A binder for this site on the ASCH domain-containing protein from Rothia nasimurium has to cover greasy side chains that lie among charged, mostly acidic ones. Burying leucine and valine is generally favorable, but stripping water from a neighboring carboxylate is costly unless a polar partner takes its place.

Target sequence: MKALLNGQKTATSSLYRHYVESGEDLPGVGQTELVIDSAGQPVCLLETTRVELVEAHDVTDEFVRAEGEGFDSWDEWWRAHRDFWSQGDEGMPVTPKDLVVCQWVKLVAP

Starting nanobody, numbered sequentially along its chain: EVQLVESGGGLVQAGGSLRLSCAASGSISSKNVMGWYRQAPGKQRVVVASIYGEDRPFYSNSVKGRFTISRDNAKNTVYLQMNSLKPEDTAVYYCWLYQRVLPQYWGQGTQVTVSS

The two are predicted to dock like this:
């Protein structure tokens, strides 16, 4: 939350198979999203500026830094995301060959 | 530049089957995603199935077990075998292609109508 508002976080990542399983369309360039907090209060409006589908091992250090999560390297990024994604998909191993939706965003309104 | 041509739509009774085809032409990378979205009247377009590279299929939960996506890499053609069709599968089905750093490409759509 703070990293989004201060501009430190300009990207986010998701596992592609989760989008398909739920039937959700990928975020579109130009699409806006309202971010809400845990109490349901509006926080900010984001616009998607770029979307890429890449194998996890092809995620760049530039993207890792843009996520604004404090990771300095792909290895730190991968361990955190693998562990996070694996909690939701107990029967489906997460590997560096899995597709990741890399989404770049900009803040358009507080 | 990529062009996508869908075929195989039509009218079918519930419980029946259809096979959709989408042929892609133009400059196509080996690491691409091809697949199918559908849009029912008055509803948002949703993903149905996709296939990455040669043999990594993905399915929405609403079609798992009923639909099978496959591709013929020599022809750059993707197929959607739709079995056990239900009236709620009625929609325009769009072929879709994603190639990294290039725009997404969409076909013109093919109507699938499932009557009860």
């Amino acid at each position: 939350m703070k990293a989004l508002l201060n501009g430190q976080k300009t990207a986010t990542s998701s596992l592609y198979r989760h989008y398909v399983e739920s039937g959700e369309d990928l975020p579109g360039v130009g699409q806006t999203e309202l971010v809400i907090d845990s109490a349901g209060q509006p926080v900010c409006l984001l616009e998607t500026t770029r979307v890429e589908l890449v194998e996890a091992h092809d995620v760049t250090d530039e993207f890792v830094r843009a996520e604004g999560e404090g990771f300095d390297s792909w290895d730190e990024w991968w361990r955190a995301h693998r562990d996070f994604w694996s909690q939701g998909d107990e029967g489906m191993p997460v590997t560096p060959k899995d597709l990741v939706v890399c989404q770049w965003v900009k803040l358009v309104a507080p | 530049e990529v062009q996508l041509v869908e075929s195989g739509g039509g009218l079918v009774q519930a419980g029946g089957s259809l096979r959709l085809s989408c042929a892609a032409s133009g400059s196509i990378s080996s690491k691409n995603v091809m697949g199918w979205y559908r849009q029912a009247p008055g509803k948002q377009r949703v993903v149905v199935a996709s296939i990455y590279g040669e043999d990594r299929p993905f399915y929405s939960n609403s079609v798992k077990g009923r639909f099978t996506i496959s591709r013929d890499n020599a022809k750059n053609t993707v197929y959607l075998q739709m079995n056990s069709l239900k009236p709620e599968d009625t929609a325009v089905y769009y072929c879709w292609l994603y190639q990294r750093v290039l725009p997404q490409y969409w076909g013109q759509g093919t109507q699938v109508t499932v009557s009860s």

All structures and outcomes here were computed rather than measured, with shifts in binding reflecting how a model rated each predicted interface. Every variant was built on the current lead, initially the starting nanobody, and compared with it.

The first variant was Ser50→Trp + Arg100→Tyr. Ser50, in CDR2, hydrogen-bonded to the target's helical Tyr16, while Arg100, in CDR3, formed a salt bridge with the target's Glu52 and lay against its Val54. The pair was predicted to destabilize the complex severely. No reliable binding mode emerged, and either the added bulk or the lost polar contacts could have been responsible.

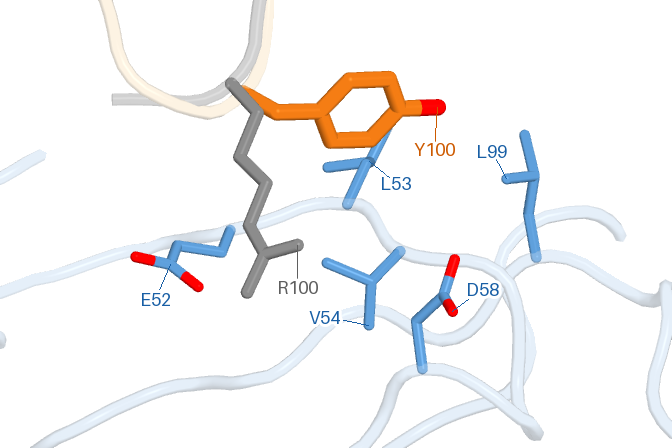
Arg100→Tyr overlaid on the earlier pose near the target's Glu52, Val54 and Asp58, with the old side chain gray, the new one orange and target residues blue. In every panel, a dashed line is a polar contact in that particular model; the text counts only contacts that most of the models share.

Ser50→Met, made alone, removed the hydroxyl that bonded to the target's Tyr16. A large destabilization was predicted, and the model could not place the nanobody with confidence. This suggested that the position needs a small polar side chain.

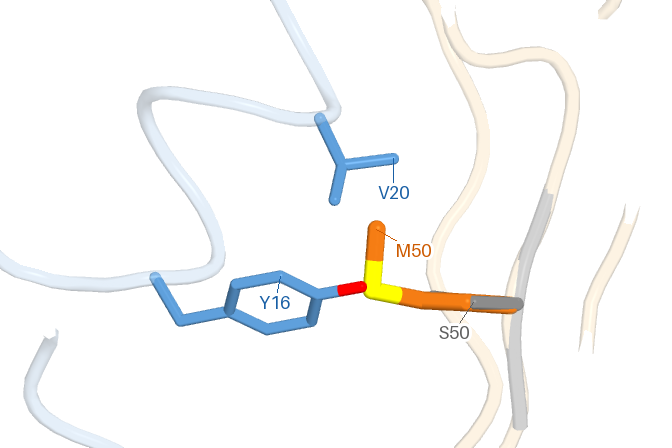
Ser50→Met overlaid on the earlier pose beside the target's Tyr16 and Val20.

Tyr52→Glu + Glu54→Asp + Phe58→Asn altered CDR2. Tyr52 hydrogen-bonded to the target's Glu55 and rested on its Leu99, Phe58 covered the target's Tyr16, Arg17, Val20 and Leu99, and the binder's Glu54 had no lasting contact. The modelled complex was greatly destabilized, leaving no dependable pose. Losing both rings while putting an acid near the target's Glu55 was a plausible cause.

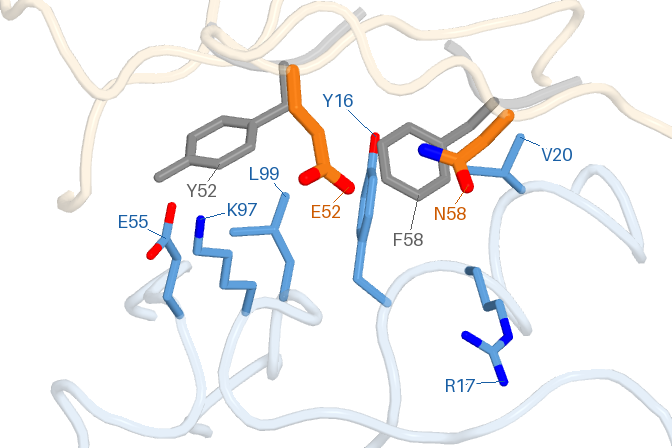
Phe58→Asn and Tyr52→Glu with the target's Tyr16, Arg17, Val20, Glu55 and Leu99.

Tyr52→Met + Arg100→Phe replaced the binder's polar partners for the target's Glu55 and Glu52 with hydrophobic residues. This was predicted to destabilize the complex sharply. The pose became uncertain, perhaps because neither new side chain could satisfy a carboxylate.

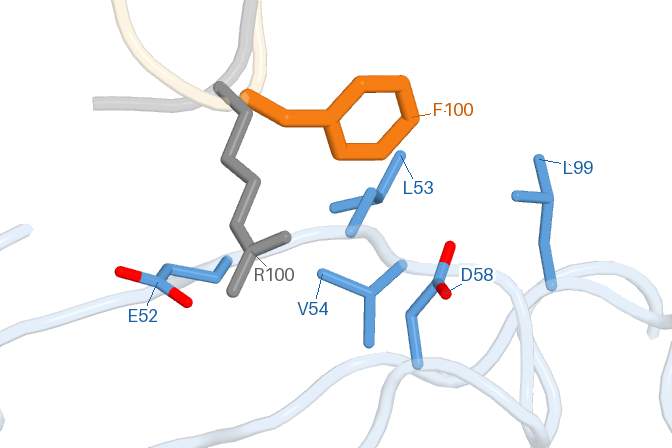
Arg100→Phe overlaid on the earlier pose near the target's Glu52, Leu53 and Val54.

In Ser50→Ala + Tyr59→Ile + Val101→Gly, the serine's bond to the target's Tyr16 was again removed. Tyr59 only grazed the target's Val20 and Glu21, as the binder's Val101 did the target's Glu52. Predicted stability fell steeply, and no convincing pose remained. Alanine could hardly be too bulky, so the missing hydroxyl may have mattered, though the other changes could also have contributed.

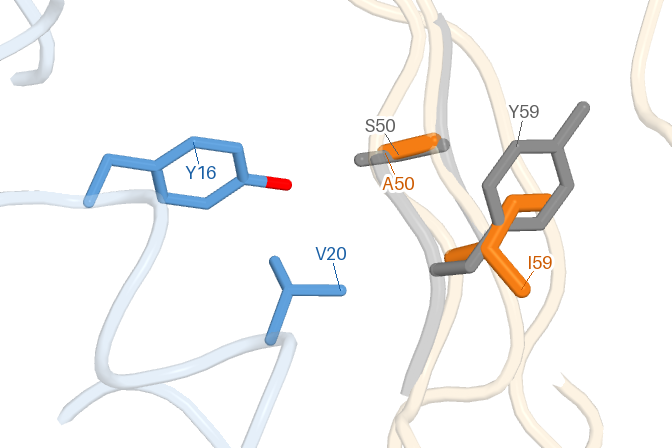
Ser50→Ala and Tyr59→Ile overlaid on the earlier pose near the target's Tyr16 and Val20.

Tyr52→Leu + Phe58→Tyr + Arg100→Trp changed the residues facing the target's Glu55, its Tyr16 helix and its Glu52, respectively. Together they were predicted to destabilize the complex. The new side chains kept much of the packing, but the hydrogen bond to Glu55 and the salt bridge to Glu52 disappeared, and the binder's Lys31 switched from the target's Glu55 to its Asp58. Packing apparently did not make up for the polar losses.

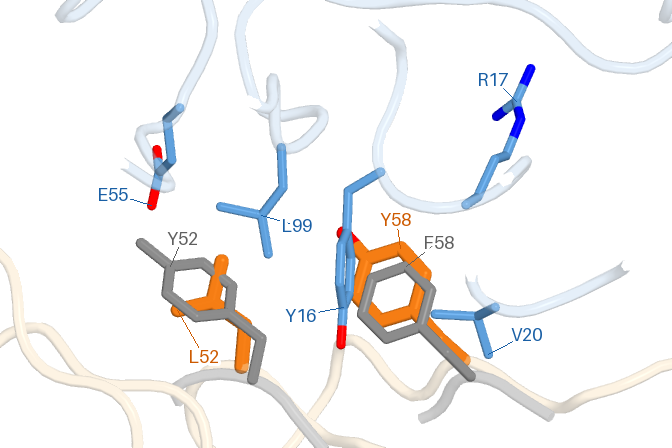
Phe58→Tyr and Tyr52→Leu with the target's Tyr16, Val20, Glu55 and Leu99.

Tyr98→Trp + Arg100→Leu + Val101→Arg reworked CDR3. Tyr98 had lain against the target's Leu53 and hydrogen-bonded to its backbone, Arg100 had paired with the target's Glu52, and Val101 had scarcely reached that residue. This combination was predicted to stabilize the complex and became the current lead.

Trp98 spread across the target's Leu26, Val51, Glu52, Leu53 and Val101, and Leu100 covered its Leu53 and Val54. Arg101 took over the salt bridge to Glu52, made a backbone-to-backbone hydrogen bond with Leu53 and bonded to the backbone of the target's Asp58. The loop probably benefited from burying more hydrophobic surface while keeping a partner for the acid, although no single change could be credited.

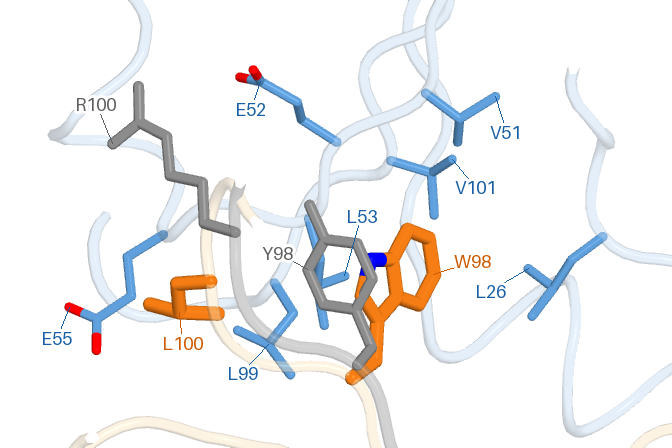
Tyr98→Trp and Arg100→Leu with the target's Leu26, Val51, Glu52, Leu53 and Val101.

Val33→Leu lengthened a CDR1 residue that now touched the target's Leu53. Predicted stability was essentially unchanged, so the lead stayed as it was. Leu33 also reached the target's Tyr16 and Leu99, but the framework's Asn61 lost a backbone hydrogen bond to the target's Glu21, possibly offsetting the extra packing.

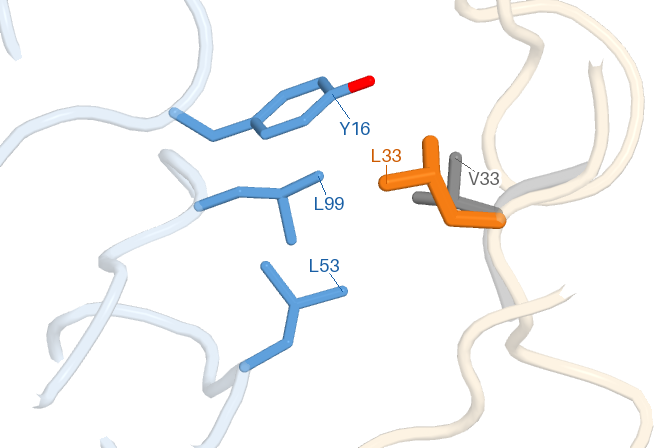
Val33→Leu with the target's Tyr16, Leu53 and Leu99.

Val33→Ile + Phe58→Tyr + Gln104→Phe followed. Val33 met the target's Leu53, Phe58 sat on its Tyr16 helix and Leu99, and Gln104 in CDR3 brushed its Pro27. The prediction was a strongly destabilized complex. Yet Ile33 reached the same residues as leucine had, Tyr58 kept the ring's contacts, and Phe104 met the target's Leu26. The contacts did not explain the loss.

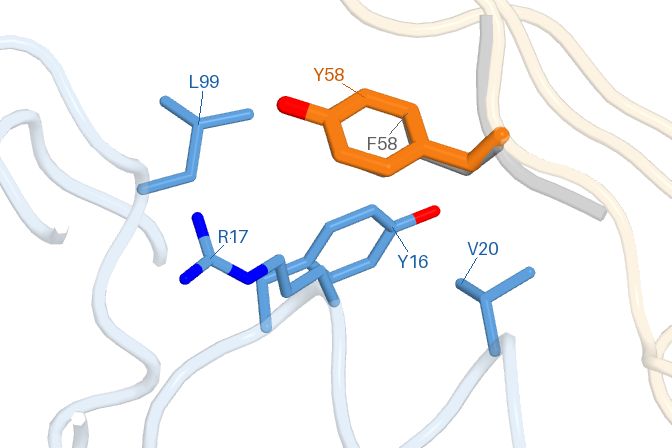
Phe58→Tyr with the target's Tyr16, Arg17, Val20 and Leu99.

Val33→Leu + Gln99→Glu combined the longer neighbor for the target's Leu53 with a change at a CDR3 position that had no persistent contact. The model predicted stabilization, and both changes entered the current lead. Leu33 again bridged the target's Tyr16, Leu53 and Leu99, while Glu99 made no lasting contact either. Since leucine alone had been neutral, the gain seemed to need Glu99, by itself or with Leu33, for reasons the contacts did not reveal.

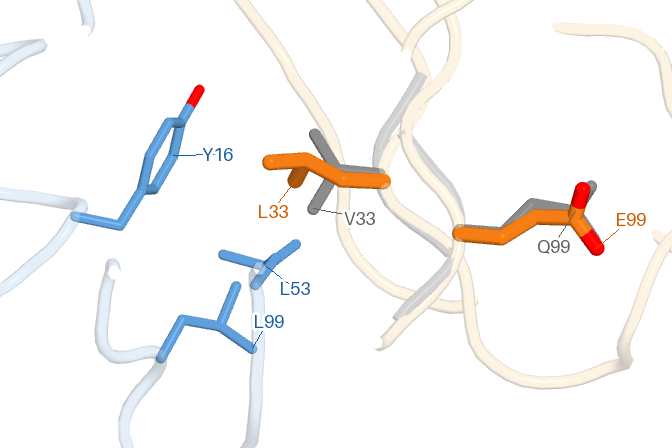
Val33→Leu and Gln99→Glu, with the target's Tyr16, Leu53 and Leu99.

Tyr52→Met on its own removed the ring and hydroxyl that engaged the target's Glu55 and Leu99. It was predicted to destabilize the complex substantially. Met52 still touched Leu99, and the binder's Arg56 paired with Glu55, but Leu33 lost the target's Leu99 and Leu100 lost its Val54. Tyrosine thus appeared both to satisfy the acid and to support the surrounding packing.

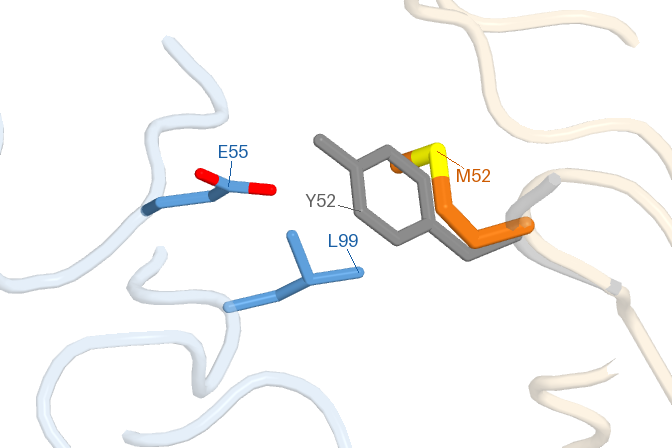
Tyr52→Met with the target's Glu55 and Leu99.

Tyr52→Glu + Trp98→Phe put an acid in place of the partner of the target's Glu55 and shrank the ring lying across its Leu26 and Val51 to Leu53. Severe destabilization was predicted, with no trustworthy pose. Charge repulsion and reduced burial were both plausible, but could not be separated.

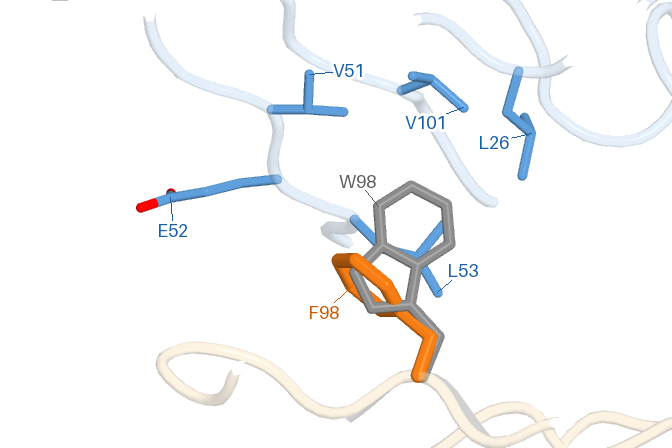
Trp98→Phe overlaid on the earlier pose among the target's Leu26, Val51, Glu52, Leu53 and Val101.

Arg101→His replaced the residue that paired with the target's Glu52, lay on its Val54 and bonded to the backbone at its Leu53 and Asp58. The complex was predicted to become less stable. His101 retained only packing against Glu52, presumably because histidine is shorter and mostly uncharged.

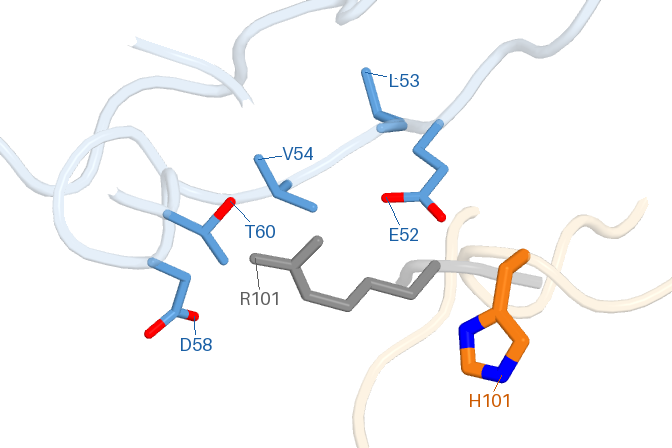
Arg101→His with the target's Glu52, Leu53, Val54 and Asp58.

Leu102→Gly removed a CDR3 side chain that made no regular contact with the target. The change was predicted to stabilize the complex and was kept in the current lead. Gly102 made no such contact either, so any explanation had to be indirect. Glycine may have eased the loop's backbone conformation next to Arg101.

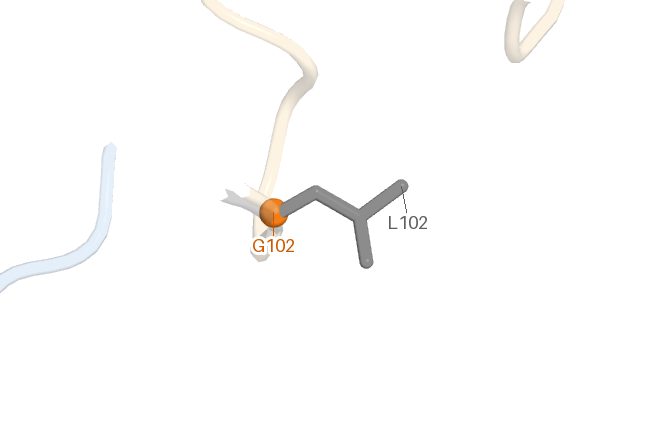
Leu102→Gly, with no target residue near enough to be drawn.

Tyr52→Val + Arg56→Trp + Phe58→Trp returned to CDR2. Tyr52 held the target's Glu55, Arg56 by now formed a salt bridge with its Asp98, and Phe58 covered its Tyr16 helix. A heavy loss of stability was predicted. Trp58 preserved the packing, but Val52 and Trp56 only skimmed the target's Leu99 and Lys97, and the binder's Lys31 let go of Glu55. Leaving both acids without their polar partners probably contributed.

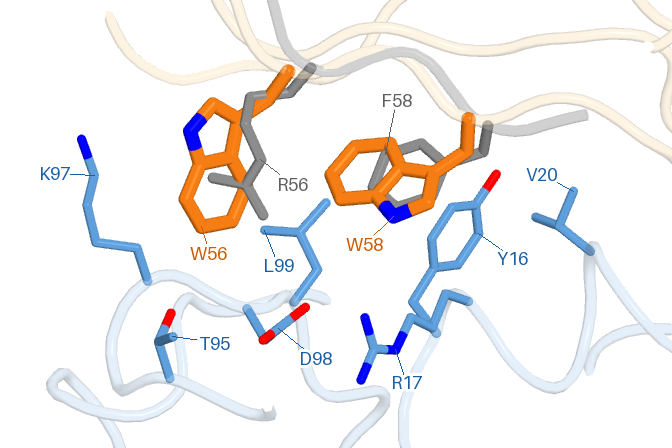
Phe58→Trp and Arg56→Trp with the target's Tyr16, Val20, Lys97, Asp98 and Leu99.

Tyr52→Asp + Phe58→Tyr + Tyr59→Phe changed the partner of the target's Glu55, the ring on its Tyr16 helix and a residue just touching its Val20. These changes destabilized the modelled complex. Tyr58 packed as before and Phe59 stayed peripheral, but Asp52 hardly reached the target's Leu99. The target's Glu55 lost its bridge to Lys31 and lay near the binder's Glu54, a likely source of repulsion.

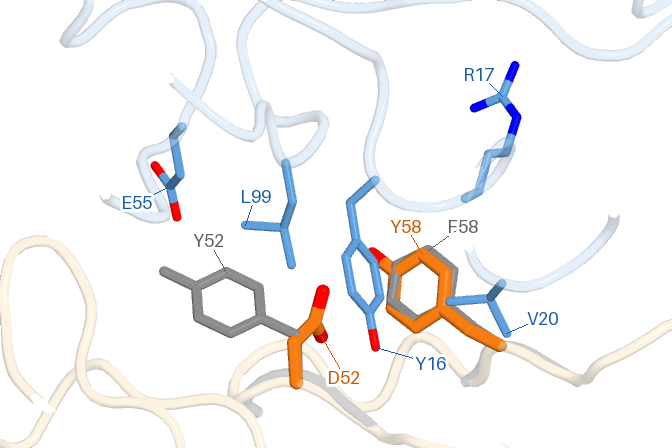
Phe58→Tyr and Tyr52→Asp with the target's Tyr16, Val20, Glu55 and Leu99.

Tyr52→Ser + Trp96→Leu removed the ring beside the target's Glu55 and a CDR3 ring touching its Tyr16 and Leu26. Destabilization was predicted. Ser52 fell out of contact, Leu96 barely reached Leu26, and the binder's Leu33 and Leu100 each lost some packing. A hydroxyl without tyrosine's reach seemed insufficient, though the smaller residue at 96 may have shared the blame.

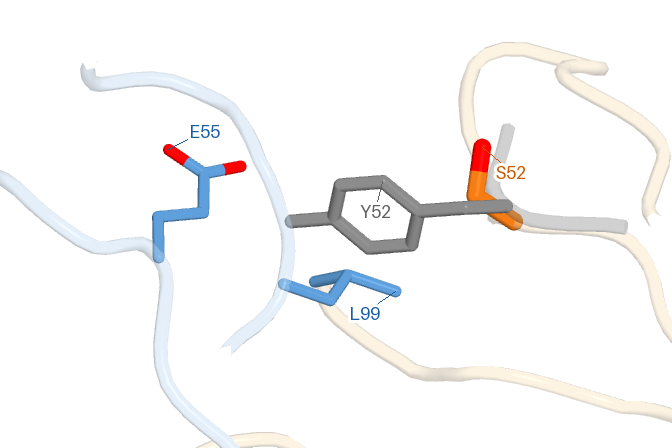
Tyr52→Ser with the target's Glu55 and Leu99.

Leu33→Phe + Ser50→Phe + Arg56→Asn replaced two residues touching the target's Tyr16 and the one paired with its Asp98. The variant was predicted to destabilize the complex greatly and had no well-defined pose. Crowding around Tyr16 may have compounded the loss of the serine's hydrogen bond and the salt bridge.

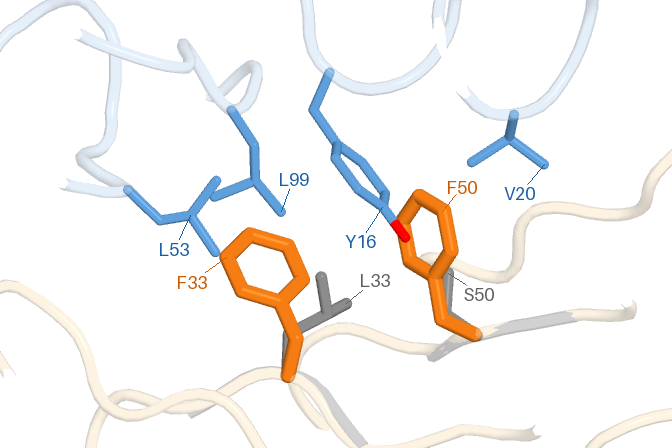
Leu33→Phe and Ser50→Phe overlaid on the earlier pose near the target's Tyr16, Val20, Leu53 and Leu99.

Phe58→Arg + Tyr59→Phe + Leu100→Asp introduced charges where Phe58 covered the target's Tyr16 helix and Leu100 covered its Leu53, Val54 and Leu99. Tyr59 lay lightly against its Val20. The result was a predicted destabilization. Arg58 gained a salt bridge to the target's Asp98 but approached its Arg17, while Asp100 gave up the packing and sat near its Asp58. Like charges and lost burial probably outweighed the new ion pair.

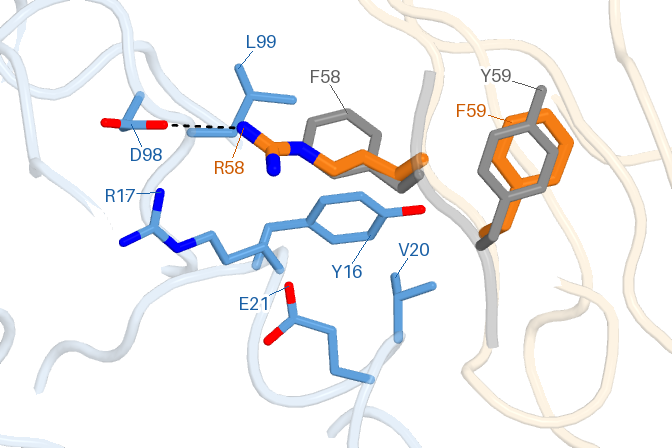
Phe58→Arg and Tyr59→Phe with the target's Tyr16, Arg17, Val20 and Asp98.

The best design overall carried Val33→Leu + Tyr98→Trp + Gln99→Glu + Arg100→Leu + Val101→Arg + Leu102→Gly. It had a confidently modelled interface and was predicted to form a much more stable complex than the starting nanobody.

Final sequence: EVQLVESGGGLVQAGGSLRLSCAASGSISSKNLMGWYRQAPGKQRVVVASIYGEDRPFYSNSVKGRFTISRDNAKNTVYLQMNSLKPEDTAVYYCWLWELRGPQYWGQGTQVTVSS

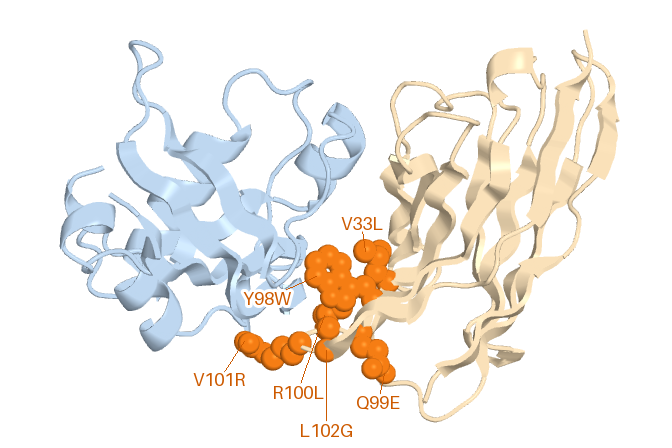
The final complex, with the target pale blue, the binder pale orange and side chains that differ from the start as orange spheres.

Taken together, the predictions favored hydrophobic cover for the target's Tyr16, Val20, Leu26, Leu53, Val54 and Leu99, supplied by the binder's Leu33, Phe58, Trp96, Trp98 and Leu100. They also favored polar partners around it: a small hydroxyl at binder position 50 for the target's Tyr16, tyrosine at 52 for its Glu55, and a long cation at 101 for its Glu52. The evidence was clearest for those three, each having been replaced alone. The binder's Lys31 and Arg56 supplied further salt bridges, and Glu99 and Gly102 were favored without steady contact. The changes to avoid, by these predictions, were replacing Ser50 or Tyr52, shortening Arg101, and exchanging hydrophobic cover for charges that face like charges on the target.